# A minibinder against a bacterial short subunit dehydrogenase

The target is a short subunit dehydrogenase from bacteria.

Target sequence: MAKTIFITGATSGFGKLWTEALLQRGYNVVATSRKANAFTALSEKYGDQLLPLQLDITDREAVFAAVNKASEHFGQLDVVINNAGYGVFGAVEEIG

Starting binder sequence: DILKEFSEKYPEFGVIIKEGDIIKYLITVLYFGNNAYIYIWNLDEEEPDPEVIKYDVSSEEKKKEFFEFVIDIVEKLLKENN

The predicted pose of the binder on its target:
Amino acid sequence: MAKTIFITGATSGFGKLWTEALLQRGYNVVATSRKANAFTALSEKYGDQLLPLQLDITDREAVFAAVNKASEHFGQLDVVINNAGYGVFGAVEEIG
Amino acid sequence: DILKEFSEKYPEFGVIIKEGDIIKYLITVLYFGNNAYIYIWNLDEEEPDPEVIKYDVSSEEKKKEFFEFVIDIVEKLLKENN
């Protein structure tokens, strides 16, 4: 039963390296970035293991929606990595 | 509320590790100078006292090592949930 990891800022700095490292380790990954189409190559390589989301972390409603979508998609979230900073943990705490 | 307080104090990077719907561990990081200070909080404890690890992040190579080190911590804590 694969664990699910939600990661913000997944295309900035080392975030993309983290995303691929987590996928290689067998985790389901929800990867977020402000950039559209930032995960095309990883999606082709890892298929259904990766759920890419475009997300502006300063938009509280969008963060809420992304966390809900991630949890519904894989059935649970086990780890939340806030690499983009600010605000995201509050939405996760509220959703459960 | 608890995570909001930690986000305000440690705004740059953090990791939540859950067991079911319960948030069990929190990893927070403060960057100061050329170092990252990793705080590992066990939230099952009534008065958590975090483990603190200092890590050199002065170069791109060391930043890559740091991120892999944090992933290894996450995996260790996930195994402890089992």

All structures and binding effects described here come from computation, and none has been measured.

## The binder's first strand and second helix

The first design changes binder valine 15 to isoleucine and phenylalanine 67 to alanine. Val15, in the first strand, touches the target's Ile81, while Phe67, in the second helix, lies against the target's Phe14 and Trp18. The design is predicted to bind more tightly and becomes the current lead.

Ile15 stays on Ile81. Ala67 meets the target's Leu17, and its backbone hydrogen-bonds to Trp18. Binder Tyr31 and Phe66 now reach Phe14, although binder Phe13 and Leu26 lose the target's Ile81 and Phe89, respectively. Removing the ring may let the helix settle closer, but either replacement could be responsible.

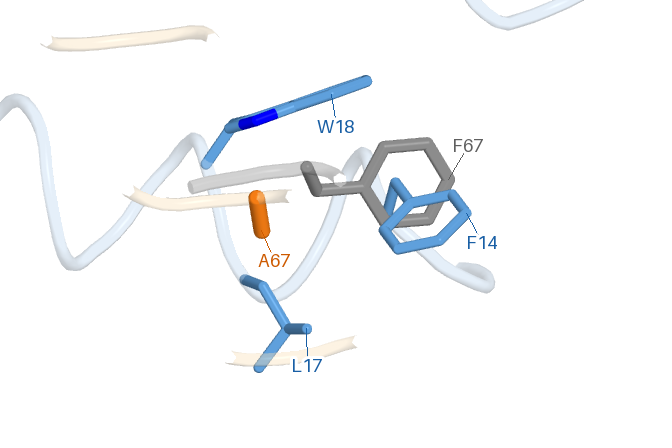
Phenylalanine 67 to alanine near the target's Phe14, Leu17 and Trp18, with the old side chain gray, the new one orange and target residues blue. Only one of the repeated predictions is pictured each time, with dashes for its possible hydrogen bonds; the text follows the consensus of the predictions, so the two can differ.

Next, binder aspartate 1 goes to glutamate, isoleucine 15 to leucine and lysine 18 to isoleucine. Asp1 sits near the like charge of the target's Glu93, and Ile15 rests on Ile81. Lys18 lies against the target's Asp78, pairs with its backbone and hydrogen-bonds to the backbone of Gly96. Predicted binding is weaker. The binder docks differently, with Leu15 on the target's Arg60, Ile18 on its Phe64 and Val67, and Glu1 free. Losing the lysine's polar interactions may help unseat the strand.

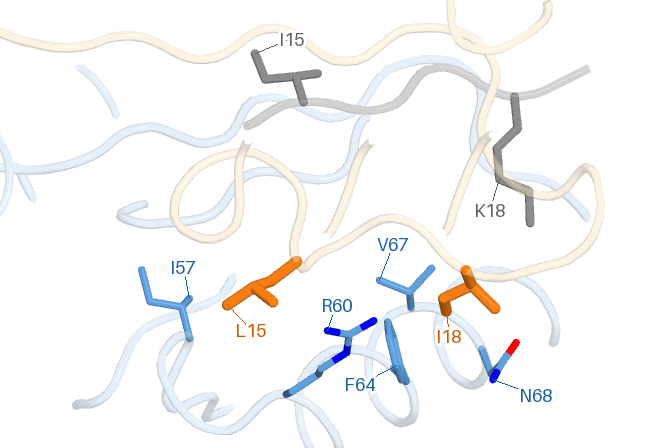
Lysine 18 to isoleucine and isoleucine 15 to leucine, with the old binder overlaid on the new pose near the target's Arg60, Phe64 and Val67.

Binder lysine 18 to glutamate is combined with phenylalanine 66 to arginine, whose ring covers the target's Phe14. The pair is predicted to destabilize the complex greatly. Arg66 still touches Phe14, but the binder shifts and Glu18 forms a salt bridge with the target's Arg60. The first strand loses its backbone bonds to the target's Val80 and Asn82, and binder Lys24 pairs with Asp78 instead. A negative charge beside Asp78 plausibly drives the strand away, though the arginine may contribute.

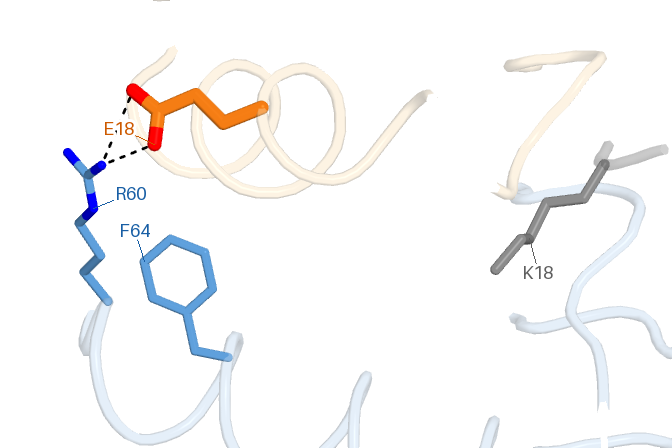
Lysine 18 to glutamate, with the old binder overlaid on the new pose beside the target's Arg60 and Phe64.

Another design takes binder glutamate 12 to aspartate, glycine 14 to asparagine and phenylalanine 66 to histidine. Glu12 only grazes the target around Asn82, Gly14 pairs with that residue's backbone, and Phe66 contacts the target's Phe14. Predicted binding is essentially unchanged, so the current lead stays. Asp12 has no lasting contact, Asn14 keeps the pairing and adds a hydrogen bond to Asn82, and His66 remains on Phe14. Preserving the backbone bond and a flat ring may be enough.

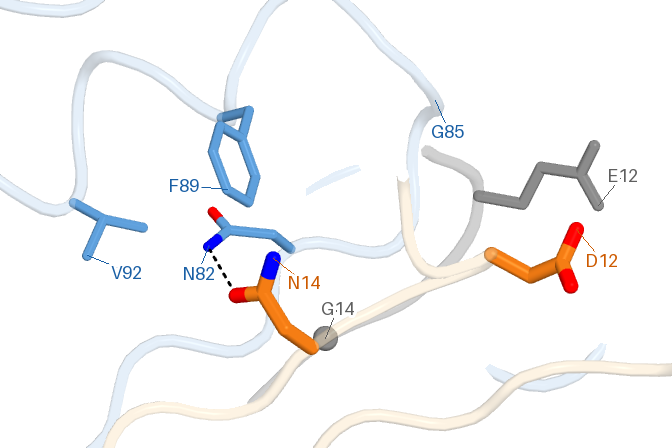
Glycine 14 to asparagine and glutamate 12 to aspartate, with the target's Asn82, Gly85, Phe89 and Val92.

Binder lysine 18 to arginine comes with tyrosine 31 to asparagine and leucine 78 to aspartate. Lys18 holds the target's Asp78, Tyr31 touches its Phe14, and Leu78 lies on its Tyr27 and Val79. This design is predicted to bind more weakly, in a different pose. Arg18 finds no steady partner and Asn31 only brushes the target. The new aspartate forms a salt bridge with the target's Lys3 and a hydrogen bond to Tyr27, but leaves Val79. These polar gains apparently cannot make up for the lost packing and strand pairing.

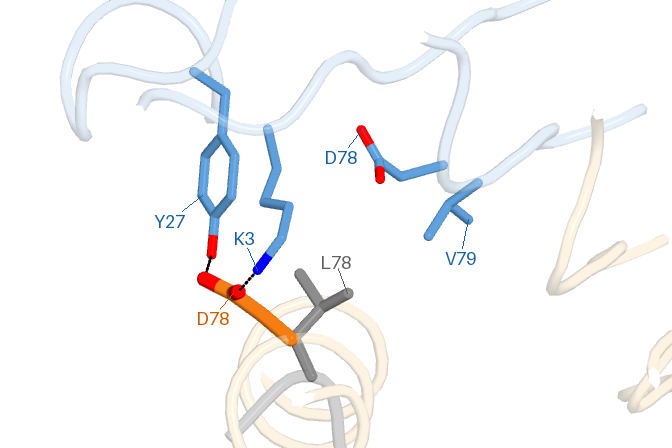
Leucine 78 to aspartate among the target's Lys3, Tyr27, Asp78 and Val79.

## Along the target's helix and its neighboring strand

The next replacements are binder isoleucine 2 to serine, phenylalanine 66 to leucine and isoleucine 71 to tyrosine. Ile2 has no regular partner, Phe66 contacts the target's Phe14, and Ile71 nestles among its Trp18, Ala21, Leu22 and Arg25. The result is predicted to bind much more weakly. Ser2 skims the target's Glu93, Leu66 keeps Phe14, and Tyr71 hydrogen-bonds to Arg25 but loses Ala21. Binder Lys63, Ala67 and Glu68 also lose contacts, suggesting that the larger ring displaces the helix.

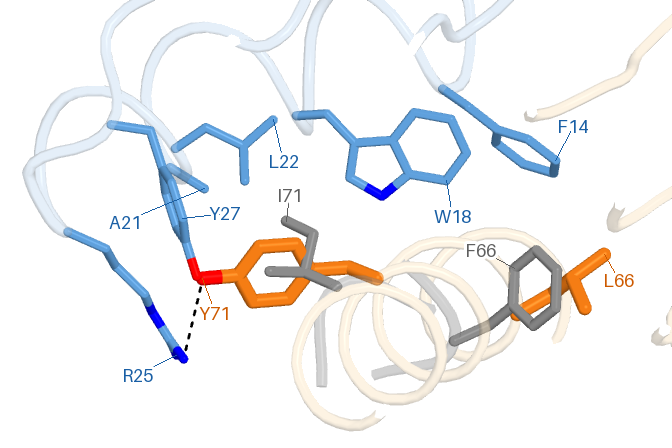
Isoleucine 71 to tyrosine and phenylalanine 66 to leucine, against the target's Phe14, Trp18, Ala21, Leu22, Arg25 and Tyr27.

Binder glutamate 75 to aspartate shortens a residue that lies against the target's Arg25 and Tyr27, making a salt bridge with the first and a hydrogen bond with the second. Predicted stability hardly changes, and the replacement is not kept. Asp75 retains only the bond to Tyr27. The bridge may be dispensable because binder Glu68 and Asp72 also serve Arg25.

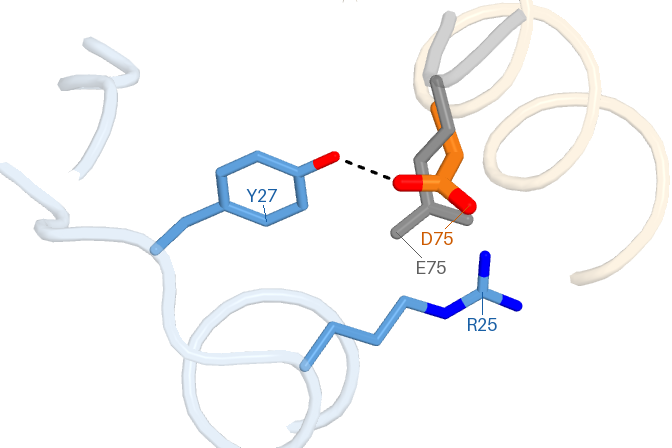
Glutamate 75 to aspartate beside the target's Arg25 and Tyr27.

Binder isoleucine 17 to asparagine, valine 74 to tryptophan and leucine 78 to glutamate all alter residues that touch the target's Val79. Together they are predicted to destabilize the complex severely. No reliable pose emerges, so new contacts cannot be read. Crowding a small hydrophobic patch while surrounding it with polar groups is a likely cause.

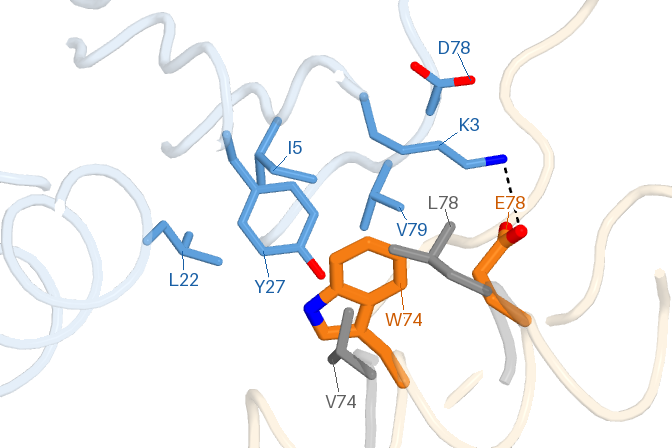
Valine 74 to tryptophan and leucine 78 to glutamate, with the target's Leu22, Tyr27, Asp78 and Val79.

Binder phenylalanine 13 to valine is tried alone. In the current lead, this ring makes only glancing contact with the target's Asn82 and Asn83. The replacement is predicted to stabilize the complex and is carried forward. Val13 packs against the target's Trp18, a contact the phenylalanine was no longer making. A compact, beta-branched side chain suits a strand and probably fits this space more easily.

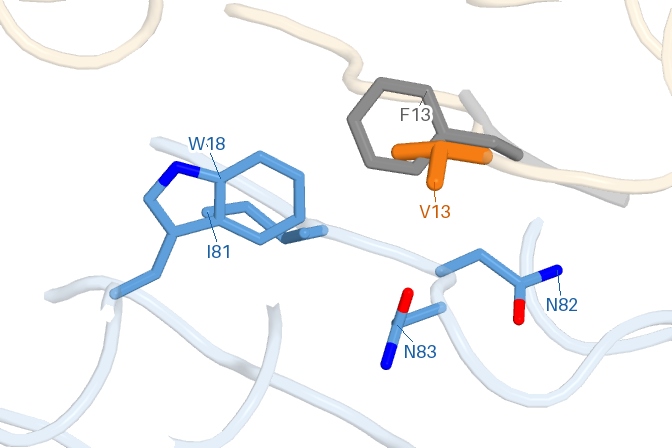
Phenylalanine 13 to valine near the target's Trp18, Ile81, Asn82 and Asn83.

## The binder's hairpin and the helix beside it

Binder aspartate 21 goes to glutamate, isoleucine 23 to phenylalanine and glutamate 75 to asparagine. Asp21, in the loop between strands, touches the target's Gly96, Ile23 brushes its Glu93, and Glu75 engages its Arg25 and Tyr27. The model predicts weaker binding. In the altered pose Glu21 is free, Phe23 lies on the target's Leu77 and Val80, and Asn75 keeps only the Tyr27 bond. Since aspartate 75 tolerated the same loss, suspicion falls on the hairpin replacements, though the missing charge could matter.

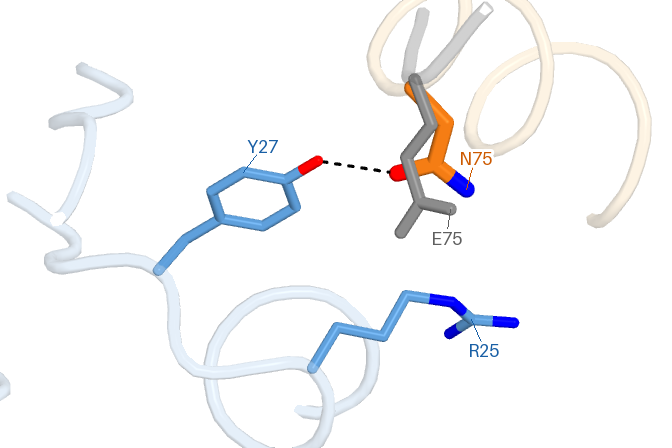
Glutamate 75 to asparagine beside the target's Arg25 and Tyr27.

Binder isoleucine 15 to leucine now accompanies isoleucine 16 to glutamine and aspartate 21 to histidine. Ile15 contacts the target's Ile81 and Asp21 its Gly96. Ile16 pairs with the backbone of the target's Val80 and packs among Val80, Phe89 and Val92. The combination is predicted to destabilize the complex. The binder moves, leaving Leu15 and His21 without partners and Gln16 just reaching the target's Arg60 and Phe64. A polar amide probably suits the hydrophobic site of Ile16 poorly.

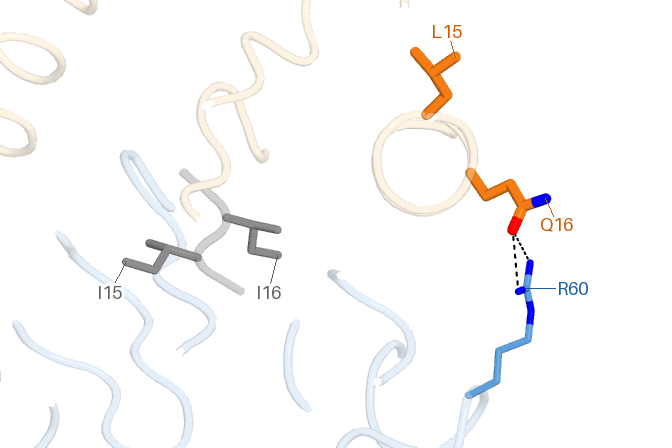
Isoleucine 16 to glutamine and isoleucine 15 to leucine, with the old binder overlaid on the new pose near the target's Arg60.

Binder isoleucine 16 to leucine changes that same contact with the target's Val80, Phe89 and Val92 on its own. The design is predicted to bind about as tightly as the current lead, which stays. Leu16 loses the side-chain packing but preserves the backbone bond to Val80. Holding the strand in register may therefore matter more than the exact packing.

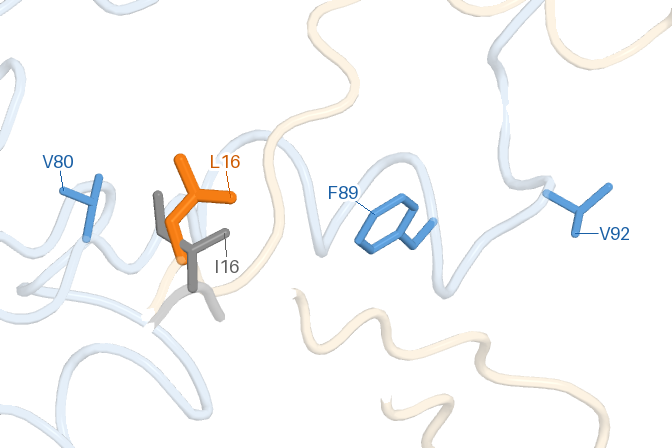
Isoleucine 16 to leucine facing the target's Val80, Phe89 and Val92.

Binder isoleucine 15 to alanine and isoleucine 71 to threonine trim the residues on the target's Ile81 and in its Trp18 pocket, respectively. Binding is predicted to weaken. The pose changes, Ala15 loses contact, and Thr71 keeps the target's Leu22 and Arg25 but not Trp18 or Ala21. Both replacements remove nonpolar surface, which likely leaves the interface underfilled.

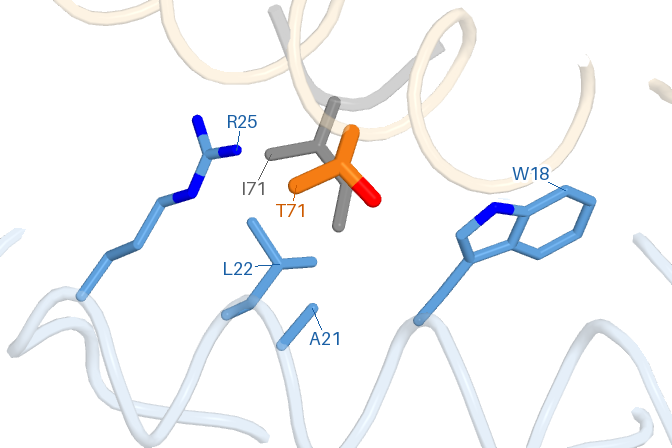
Isoleucine 71 to threonine with the target's Trp18, Ala21, Leu22 and Arg25.

Binder valine 13 to threonine is paired with glutamate 68 to alanine. Val13 rests on the target's Trp18, and Glu68 forms a salt bridge with its Arg25. Predicted stability holds level, and neither is adopted. Thr13, similar in shape to valine, keeps Trp18 and adds a hydrogen bond to the target's Asn83, while Ala68 hardly reaches Arg25. Either both effects are small or they cancel.

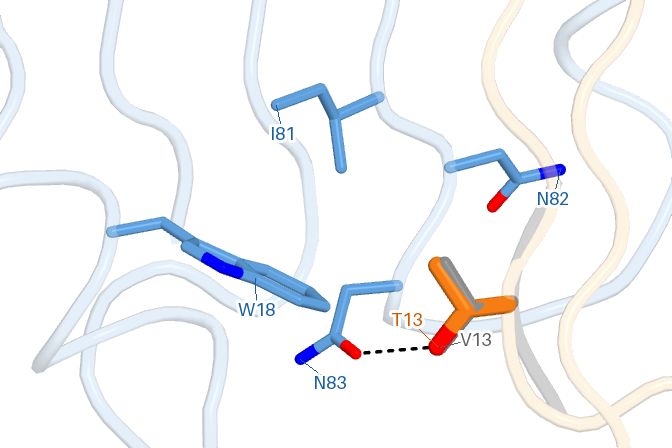
Valine 13 to threonine near the target's Trp18, Ile81, Asn82 and Asn83.

Next come binder glutamate 8 to lysine, glycine 14 to methionine and isoleucine 71 to tryptophan. Glu8 grazes the target's Tyr86, Gly14 pairs with its Asn82, and Ile71 fills the pocket beside its Trp18. This design is predicted to bind more weakly. Lys8 is free, and Met14 keeps the pairing while reaching the target's Tyr86 and Phe89. Trp71 spreads toward the target's Ile5, Tyr27, Val79 and Ile81 but abandons Trp18 and Ala21. The added contacts may come at the cost of a snug fit.

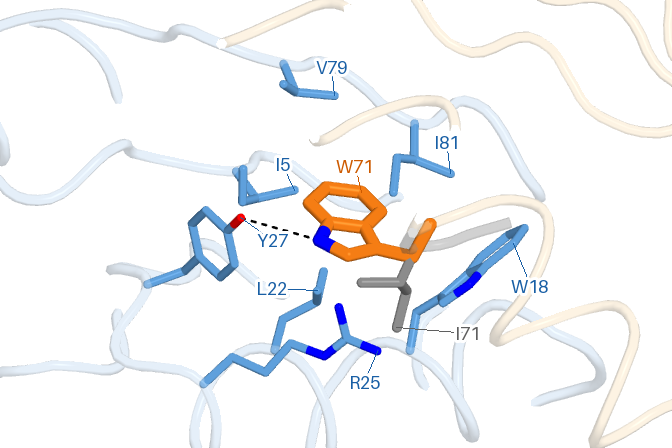
Isoleucine 71 to tryptophan among the target's Ile5, Trp18, Leu22, Arg25, Tyr27, Val79 and Ile81.

## The rim of the interface and the binder's sheet

Binder lysine 63 to glutamate reverses the charge of a residue lying on the target's Phe14. No appreciable change in binding is predicted, and the lysine stays. Glu63 also lies on the ring, so the contact probably uses the aliphatic stem that both side chains share.

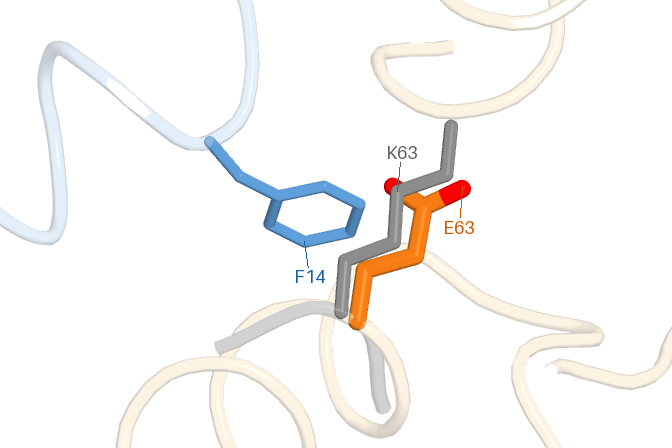
Lysine 63 to glutamate against the target's Phe14.

Binder leucine 3 to valine shortens a first-helix residue touching the target's Phe89. The complex is predicted to be about as stable, so the current lead stands. Val3 still reaches Phe89, suggesting that a smaller hydrophobic group suffices.

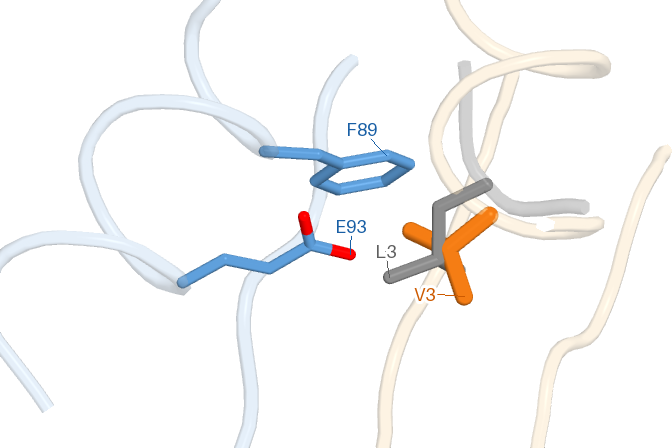
Leucine 3 to valine near the target's Phe89 and Glu93.

Binder aspartate 72 to glutamate lengthens another salt-bridge partner of the target's Arg25. Predicted binding stays much the same, and the replacement is dropped. Glu72 makes no steady contact, again suggesting that the neighboring acids can cover for one lost bridge.

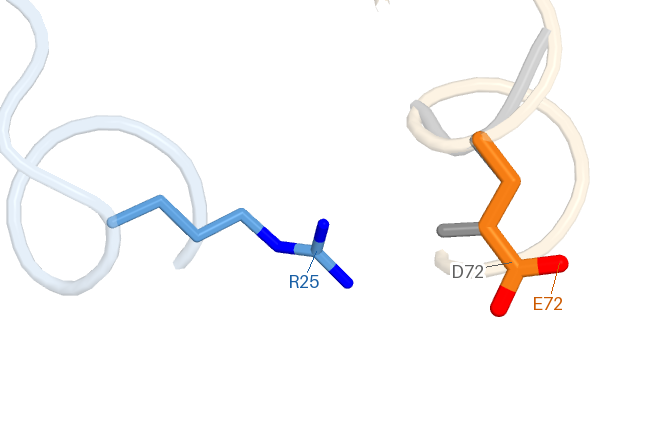
Aspartate 72 to glutamate beside the target's Arg25.

Binder glutamate 12 to aspartate returns, with isoleucine 17 to valine and valine 29 to isoleucine. Glu12 skims the target's Asn82 and Asn83, Ile17 contacts its Val79, and Val29, in the second strand, has no steady partner. The design is predicted to bind more tightly and becomes the current lead. Asp12 remains peripheral and Val17 eases off Val79, while Ile29 reaches the target's Trp18. Binder Val13 gains the target's Asn83, and Leu78 its Tyr27. Fuller packing around Trp18 is a plausible explanation, although no replacement is isolated.

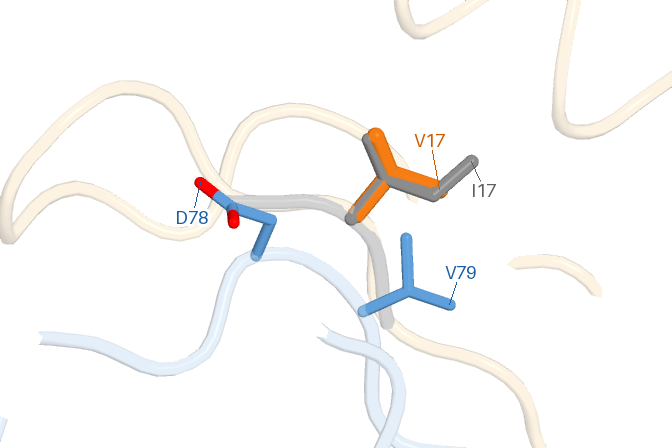
Isoleucine 17 to valine near the target's Asp78 and Val79.

## The whole interface

This last design is the best overall, carrying Asp12, Val13, Ile15, Val17, Ile29 and Ala67. It is predicted to bind much more tightly than the starting binder, with a confidently modelled interface.

Final binder sequence: DILKEFSEKYPDVGIIVKEGDIIKYLITILYFGNNAYIYIWNLDEEEPDPEVIKYDVSSEEKKKEFAEFVIDIVEKLLKENN

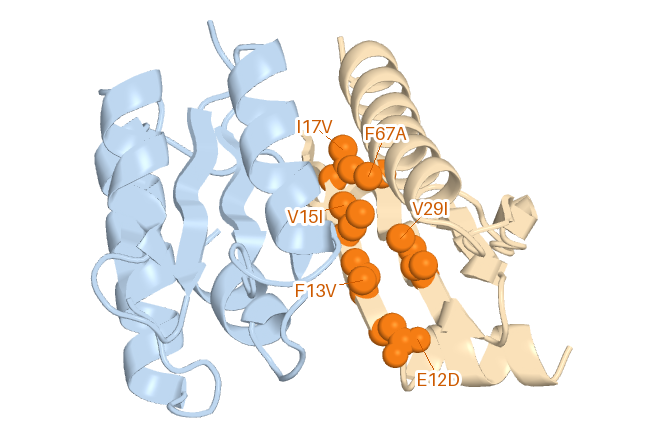
The final complex, with the target pale blue, the binder pale orange and side chains that differ from the start as orange spheres.

The predictions favor a binder strand paired edge to edge with the target, joining the backbones of binder positions 14, 16 and 18 to the target's Asn82, Val80 and Asp78. They favor isoleucine at 15, an aliphatic residue at 16 and lysine at 18. Every design that replaces Ile15 or Lys18 shifts pose and is predicted to bind more weakly, though always with other replacements present.

Around the target's Trp18, they favor compact, mostly hydrophobic side chains: valine or threonine at binder position 13, isoleucine at 29 and 71, and alanine at 67. A ring at binder position 66 appears to suit the target's Phe14, and Val74 and Leu78 cover its Val79. Acids at 68, 72 and 75 complement the target's Arg25, with no single salt bridge appearing essential.

The predictions argue against bulky aromatics at binder positions 13, 71 and 74, a negative charge at 18, and polar groups at 16, 17 and 78. Most of these warnings come from combined replacements, so they apply more firmly to each patch than to any one residue.